Mutating a minibinder against a loop-rich site on QueE

The site on 7-carboxy-7-deazaguanine synthase (QueE) from Hyperthermus butylicus posed a mixed chemical problem. Built largely from loops, it set leucines and prolines among charged side chains and backbone polar groups. A binder had to cover the greasy parts without leaving buried polar atoms unpaired.

Target sequence: MSRSARRKTSALNTVLRVVEVFASIQGEGPFTGTYSVFVRLAGCNLRCPFCDTRYAWSLEAGKPLGVEELVEEIARYEPSLVVITGGEPLLQRHPLNSLVEGLESLGLRVQLETNGILPAPARDEQLWRVYHVVSPKDVPVRVPGAKLHPSWVDYARATGRAWFKFLVANEQHVREVAEYVAKLGIPRSRVYIMPLTPEKLDMKELLELHSRIASLAVKWRLNFSPRLHLLVQLP

Starting binder, 88 residues: SDEFKKRFEEVVRKMEELIRRYEETGDEKYLEEALRLAEEAVRLARESGDPELISEALNLLSIALFLAGRFEEADRVLEEAMKIWEEH

Folding the sequences together gives this model.
Amino acid sequence: MSRSARRKTSALNTVLRVVEVFASIQGEGPFTGTYSVFVRLAGCNLRCPFCDTRYAWSLEAGKPLGVEELVEEIARYEPSLVVITGGEPLLQRHPLNSLVEGLESLGLRVQLETNGILPAPARDEQLWRVYHVVSPKDVPVRVPGAKLHPSWVDYARATGRAWFKFLVANEQHVREVAEYVAKLGIPRSRVYIMPLTPEKLDMKELLELHSRIASLAVKWRLNFSPRLHLLVQLP
Amino acid sequence: SDEFKKRFEEVVRKMEELIRRYEETGDEKYLEEALRLAEEAVRLARESGDPELISEALNLLSIALFLAGRFEEADRVLEEAMKIWEEH
């Protein structure tokens, strides 16, 4: 057997369970407005009442895709950013590290979205080098079992590659976020507040909510995250 | 109480270390032990009567079950956590 054939045979076919792959605009957080390919991984360790991607909760919702095939599919979109989301992508941590390795070998920039319950990347993981937007669900929205793992704060401090994004509906929520991040030692420059949107807002109501939360962000000297894709009616 | 919380936290730390070793090595013995510790964490949390600890323990059990490929059990555990939280 040729050396090339043996390498392909001995390289394990790493598989991810993928709900969907699509091109759109990153609508949230520090990379808002960036032309992105979204990779939604199946499985979640939370059941948030406000989740708008409930169809990704079960691992059975995902189709098994080989990492090499997935990298090739993503690359054809020529993205400026690859957003790995889900469910909770870190439930598929081992093959996810393989996907990140493949994407980085092509020079593609990667951002992970996580609820932060599972630990931050270790230095020897491929995930160490990518960007992370961590969305804790324990404050202010108090989802059961949603305790932020403390390693995310250490990771953010050590690397500068993590930001923290919080859903808020009002000023009391913003106050709770401010107290929470101060207690954890998370600098304001790494904190985003984002509107907690009910499922059935019309466009006027959506804009009014954005305006209110943005004003609170200015008042409290925090970064503001829109839900831009909702405002411009993109996926 | 503080004593239940300390025992709970110790079990959780051991479980997380075993999951890390499983992810590094692929050795299923680490995952099997992590599952046992996750079940122990649920037992301790229920004995405490603290709905927040019970929900946290059930979340941890769901993670171990997902890693073990026991997806329907993981889903049911998460549904239980939500029902307890809604009552409290």
């Amino acid at each position: 057997m040729s050396r090339s054939a043996r390498r392909k045979t001995s390289a394990l076919n790493t598989v991810l369970r993928v709900v969907e792959v699509f091109a759109s605009i990153q609508g949230e957080g520090p990379f808002t407005g960036t032309y992105s390919v979204f990779v939604r991984l199946a499985g979640c360790n939370l059941r948030c009442p406000f989740c708008d991607t409930r169809y990704a909760w079960s691992l059975e919702a995902g189709k098994p895709l080989g990492v090499e095939e997935l990298v090739e599919e993503i690359a054809r979109y020529e993205p400026s950013l690859v957003v790995i989301t889900g469910g909770e992508p870190l439930l598929q941590r081992h093959p996810l590290n393989s996907l990140v390795e493949g994407l980085e070998s092509l020079g593609l920039r990667v951002q992970l979205e996580t609820n932060g319950i599972l630990p931050a990347p270790a230095r020897d993981e491929q995930l160490w080098r990518v960007y992370h937007v961590v969305s804790p669900k324990d404050v202010p929205v108090r989802v059961p079992g949603a305790k932020l793992h403390p390693s995310w704060v250490d990771y953010a401090r050590a690397t500068g590659r993590a930001w923290f994004k919080f859903l808020v509906a009002n000023e009391q929520h913003v106050r709770e976020v401010a107290e929470y991040v101060a207690k954890l030692g998370i600098p304001r420059s790494r904190v985003y507040i984002m509107p907690l949107t009910p499922e059935k807002l019309d466009m006027k109501e959506l804009l009014e909510l954005h305006s209110r939360i943005a004003s609170l962000a200015v008042k409290w000297r925090l970064n503001f995250s829109p839900r831009l894709h909702l405002l411009v009616q993109l996926p | 109480s503080d004593e239940f919380k300390k025992r709970f936290e110790e079990v959780v730390r051991k479980m997380e270390e075993l999951i890390r070793r499983y992810e590094e090595t692929g050795d299923e013995k680490y995952l099997e032990e992590a599952l046992r510790l996750a079940e122990e964490a649920v037992r301790l949390a229920r004995e405490s009567g603290d709905p927040e600890l019970i929900s946290e323990a059930l979340n941890l059990l769901s993670i171990a079950l997902f890693l073990a490929g026991r997806f329907e059990e993981a889903d049911r555990v998460l549904e239980e956590a939500m029902k307890i939280w809604e009552e409290h």

Nothing was measured in a lab, and all structures and effects were computational predictions. The starting binder, the first incumbent, met the target mainly through helices 3 and 4.

Variant 1 carried E56Q and L78Y. Binder Glu56, on helix 3, had grazed target Gly145 and Lys147, while Leu78, on helix 4, had rested against target Asn45 and Arg47. Under these mutations, predicted affinity moved sharply downward. No reliable pose emerged, so new contacts could not be read. Tyrosine may have been too bulky for the leucine's space, but the two mutations were not separated.

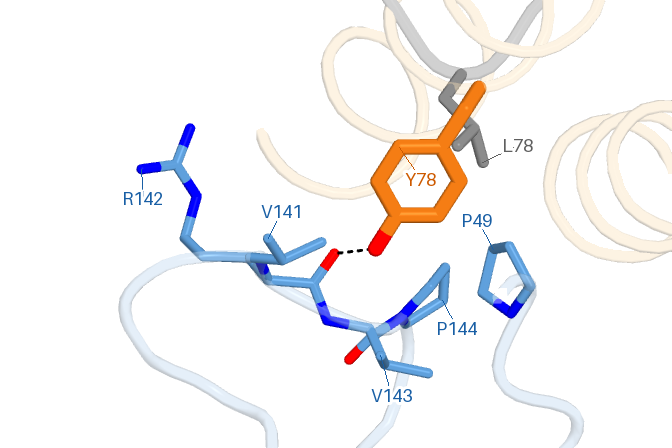
L78Y with the old binder laid onto the new pose, showing the old side chain in gray, the new in orange, and target Pro49, Arg142 and Pro144 among the blue residues. In every panel, a dashed line is a polar contact in that particular model; the description keeps to bonds found in a majority of the models.

Variant 2 made S62A, A64V and A68K on helix 3. Binder Ser62 had brushed target Asn45, and neither alanine had a steady partner. The modelled interface was plausibly a little less stable. None of the new residues held a target contact, and the small loss could not be assigned to any one.

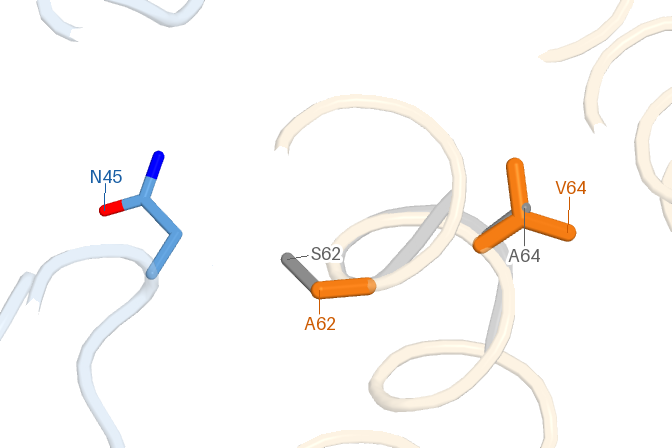
S62A and A64V, with target Asn45.

Variant 3 combined S55L and N59H on helix 3 with M82V on helix 4. Binder Ser55 had leaned on target Pro144, and binder Met82 on target Pro49 and Pro144. Binder Asn59 had hydrogen-bonded to the backbone of target Asn45 and touched Gly145. Put simply, the binder was predicted to stick far less tightly. Its placement became uncertain. Larger residues at 55 and 59 may have crowded the target loops, or valine may have fallen short of the prolines.

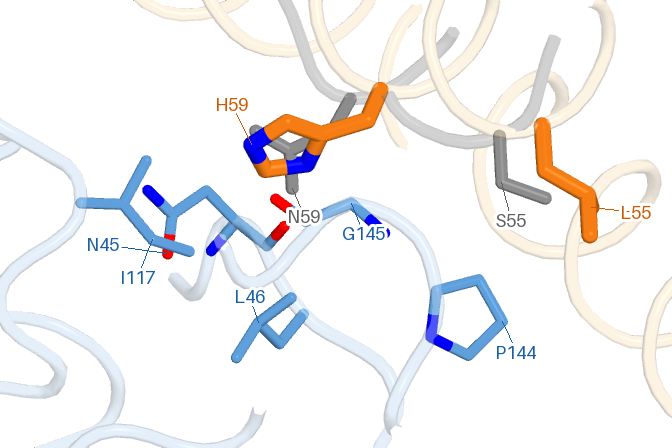
N59H and S55L, with target Asn45, Ile117, Pro144 and Gly145.

Variant 4 made L58W, A64V and A68L, at helix 3 positions with no lasting target contact. Introduced into the incumbent, they produced a slight gain in predicted binding, and all three were carried forward. The new residues also stayed off the target, and binder Phe66 lost its contact with target Cys44. The contacts did not explain the gain.

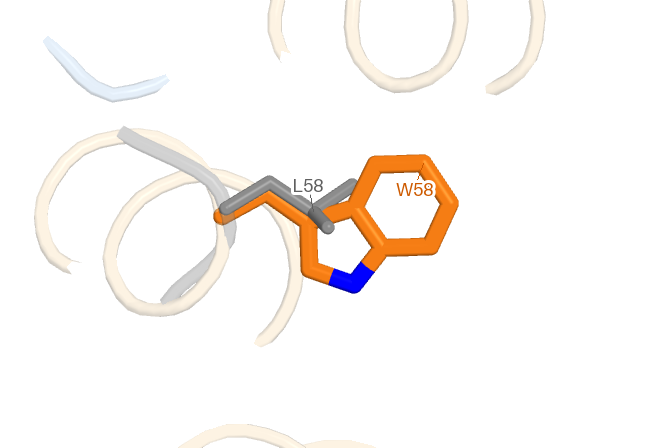
L58W, with no target residue close enough to draw.

Variant 5 paired L68Q with M82W. In the incumbent, binder Leu68 had no regular partner and Met82 lay against target Pro144. Computed binding came out about equal, and the incumbent stayed. Binder Gln68 made a backbone hydrogen bond with target Lys8, and Trp82 covered target Pro49 and Pro144. Binder Glu28 reached target Ser4 and Ala5, while binder Ile63 lost target Leu91. The added contacts brought no evident net benefit.

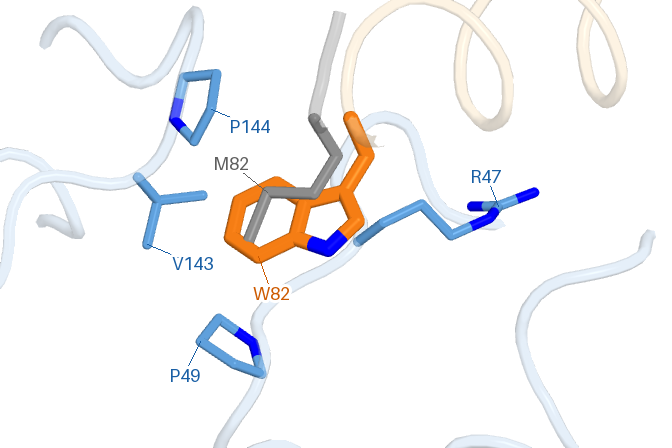
M82W, with target Arg47, Pro49 and Pro144.

Variant 6 was F71W alone, on helix 4, where the phenylalanine had touched target Leu59. Set against the incumbent, its predicted binding was superior, and it took over. Binder Trp71 kept that contact and added target Arg17 and Glu60, while binder Phe66 regained target Cys44. The larger indole probably spanned both the leucine and the aliphatic stems of the charged residues.

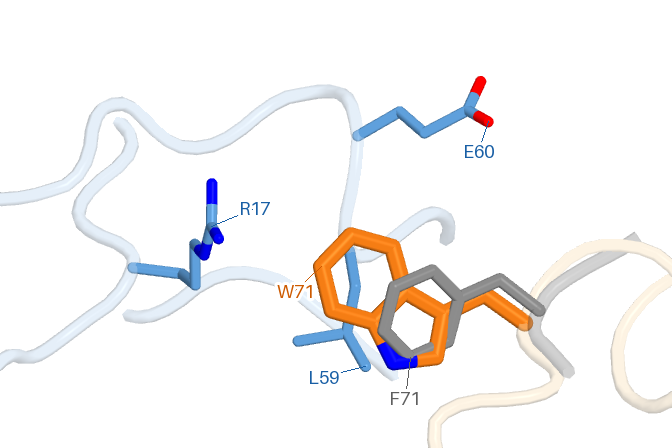
F71W, with target Arg17, Leu59 and Glu60.

Variant 7 introduced L68K on helix 3 and R70D in the following loop, where neither old residue had engaged the target. Under these mutations, predicted affinity did not appreciably move, and neither was kept. Both positions still lacked partners, which probably explained their tolerance of altered charge. Elsewhere, binder Glu23 and Glu24 gained backbone hydrogen bonds with target Lys8, and binder Glu72 no longer sat near the like charge of target Glu60, to no net effect.

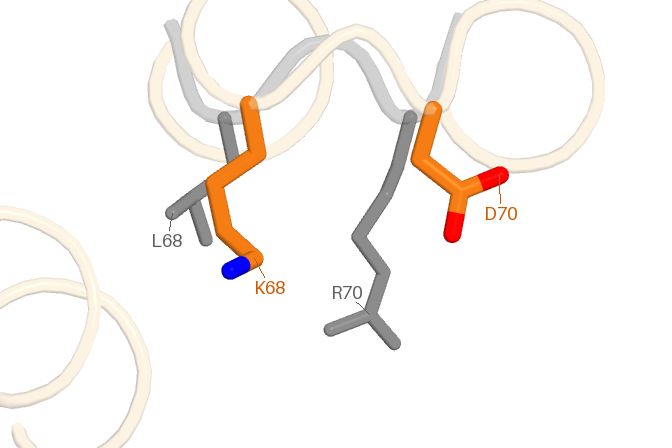
L68K and R70D, with no target residue within drawing range.

Variant 8 carried W58L, S62A and W71L. Binder Trp58 had no steady contact, Ser62 had skimmed target Asn45, and Trp71 had covered target Arg17, Leu59 and Glu60. The modelled interface was plausibly less stable. The pose shifted, positions 58 and 62 held no contact, and binder Leu71 reached only target Leu59. Losing the broad ring was a likely contributor, in line with variant 6, although it was not isolated here.

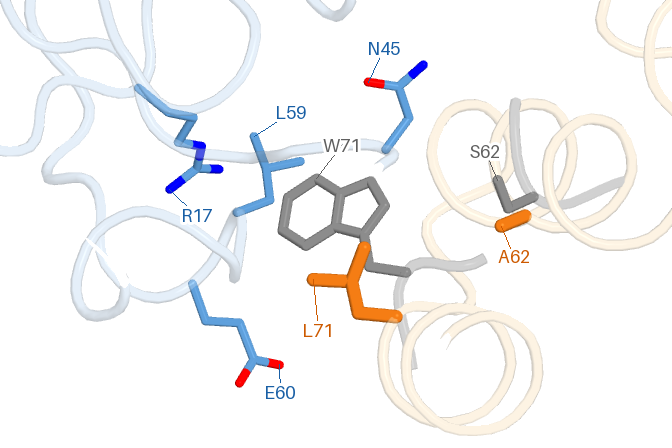
W71L and S62A, with target Arg17, Asn45, Leu59 and Glu60.

Variant 9 made E52D and E56Y on helix 3. Binder Glu52 had no stable partner, while Glu56 in this incumbent formed a salt bridge with target Lys147. The pair was predicted to make the binder stick more tightly, and both were carried forward. Binder Asp52 formed a salt bridge with target Arg142, Tyr56 lay against target Lys147, and binder Ser55 gained a hydrogen bond to the backbone of target Gly145. The shorter acid may have been better placed, and a ring can suit a lysine's hydrocarbon stem, but the credit could not be divided.

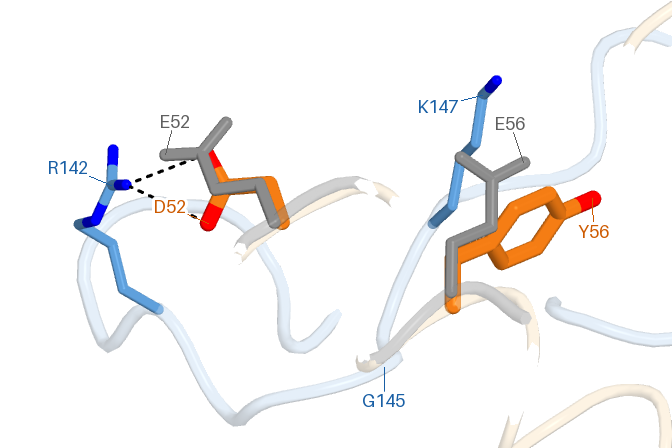
E56Y and E52D, with target Arg142, Gly145 and Lys147.

Variant 10 combined E24R, at a helix 1 position without steady contact, and S62N, where serine had lightly touched target Asn45. Introduced into the incumbent, they produced a large loss in predicted binding. Binder Arg24 made a salt bridge with target Asp124 and a backbone hydrogen bond with target Arg6, but sat near the positive charges of target Arg3 and Arg6. Binder Asn62 still only grazed target Asn45, while binder Ser55 and Asn59 lost contacts with target Gly145, and Ile63 lost target Asn45. Either charge repulsion or disturbed central packing could have been responsible.

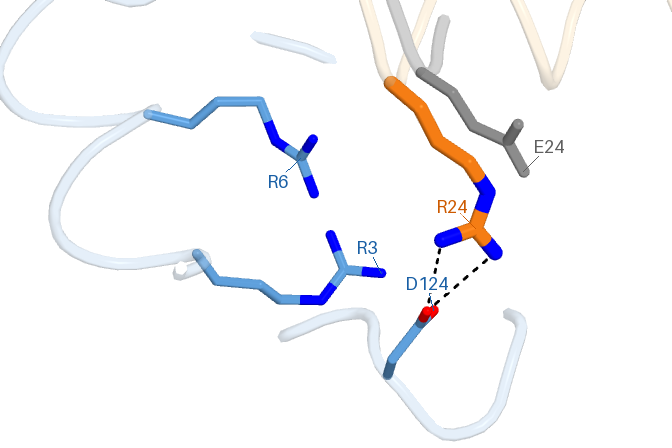
E24R, with target Arg3, Arg6 and Asp124.

Variant 11 paired S62N with M82W. Binder Ser62 had sat at the edge of target Asn45, and Met82 against target Arg47 and Pro144. Computed binding came out far weaker than for the incumbent. Both new residues kept those contacts, yet binder Asn59 lost target Ile117 and Gly145, and binder Ile63 again lost target Asn45. Since M82W had been tolerated in variant 5, suspicion fell on S62N, whose extra bulk may have displaced its neighbours.

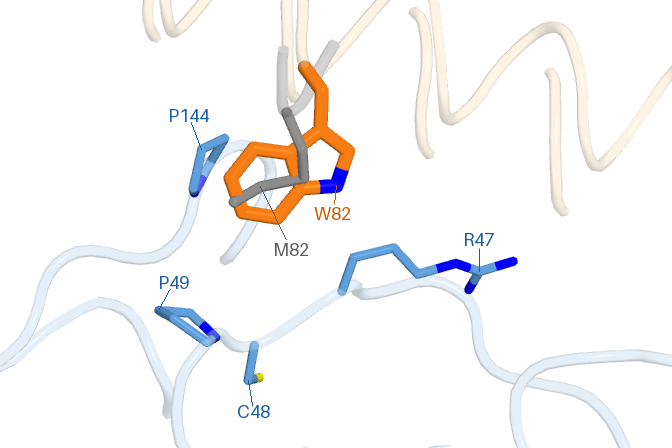
M82W, with target Arg47, Cys48, Pro49 and Pro144.

Variant 12 was D75T alone, on helix 4. The aspartate had formed a salt bridge with target Arg47 and a hydrogen bond with target Ser58. Set against the incumbent, its predicted binding was greatly inferior. Threonine made only glancing contact with that arginine, binder Phe66 slipped from target Cys44 and Asn45 toward Gly43, and binder Asn59 lost target Ile117. The carboxylate apparently anchored the interface in a way that a neutral hydroxyl could not.

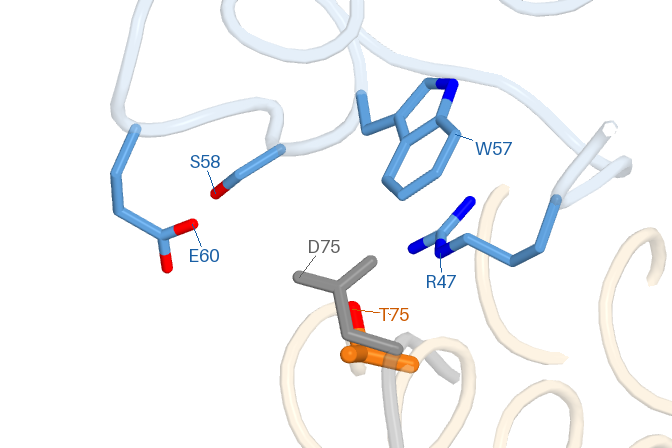
D75T, with target Arg47, Trp57, Ser58 and Glu60.

Variant 13 made W85Y on helix 4, where tryptophan had rested on target Pro144. Under W85Y, predicted affinity stayed about level, and the incumbent was retained. Tyrosine met the same proline, although binder Trp71 lost target Glu60. Either aromatic face seemed adequate for the proline ring.

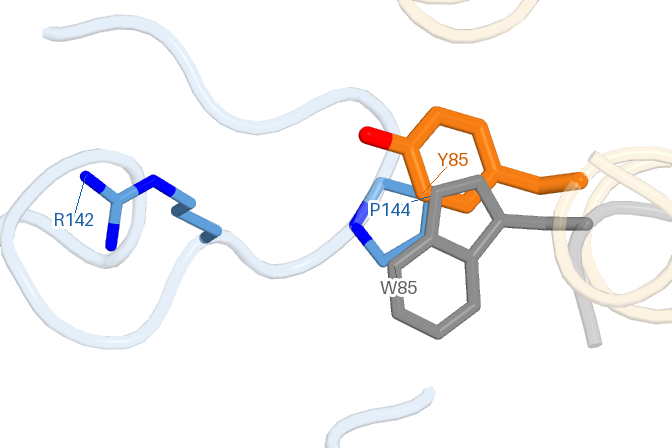
W85Y, with target Arg142 and Pro144.

Variant 14 combined E24R and W58L, neither old residue having held a target contact. The modelled interface was plausibly as stable as before, and the incumbent stood. Binder Arg24 paired with target Asp124 and Leu58 stayed off the target. Binder Glu23 gained a salt bridge with target Arg93, while hydrogen bonds to target His149 and Gly145 disappeared, so gains and losses may have cancelled. The tolerance of E24R here further implicated S62N in variant 10.

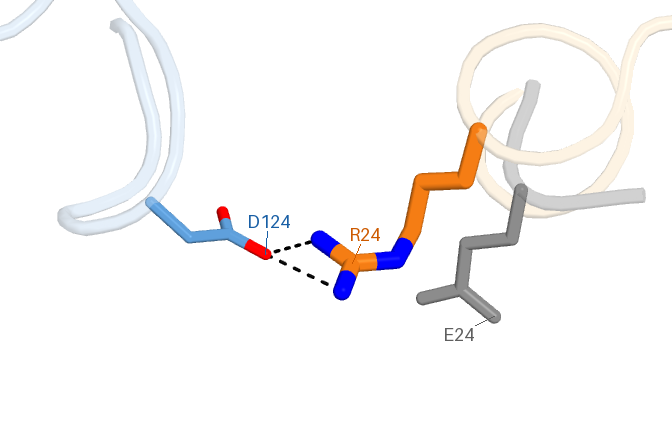
E24R, with target Asp124.

The best design overall was variant 9, carrying E52D, E56Y, L58W, A64V, A68L and F71W. It was predicted to bind far better than the start, with a confidently modelled interface.

Final sequence: SDEFKKRFEEVVRKMEELIRRYEETGDEKYLEEALRLAEEAVRLARESGDPDLISYAWNLLSIVLFLLGRWEEADRVLEEAMKIWEEH

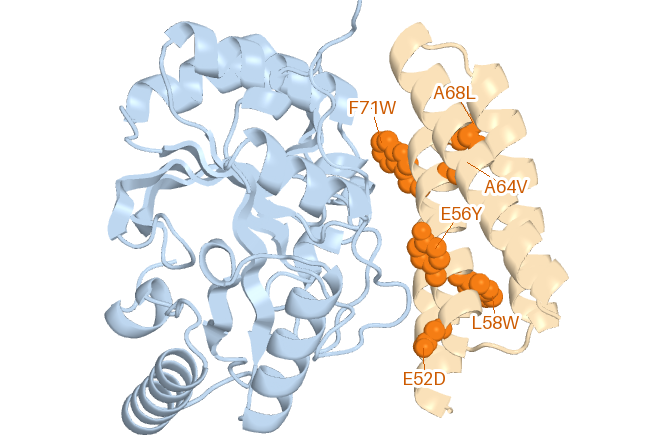
The final complex, with the target in pale blue, the binder in pale orange and the side chains that differ from the start as orange spheres.

The predictions favored a binder with polar anchors set among hydrophobic contacts. The clearest evidence, from single mutations, was for aspartate at 75, facing target Arg47 and Ser58, and a broad aromatic at 71, across target Arg17, Leu59 and Glu60. Binder Asp52 and Tyr56 were favored as a pair against target Arg142 and Lys147. Either tryptophan or tyrosine served at 85, over target Pro144, and position 82 appeared to accept methionine or tryptophan. Binder Ile63 and Phe66 covered target leucines and Glu16 hydrogen-bonded to target His149, though none of these was varied.

At the centre, the predictions favored keeping small serines at 55 and 62, a hydrogen-bonding asparagine at 59 and leucine at 78. Every variant that enlarged one of these fared far worse, although always alongside other mutations. Binder positions 24, 58, 68 and 70 seemed more permissive. The changes to avoid were removing the carboxylate at 75 and adding bulk where the binder lay closest to target Asn45 and Gly145.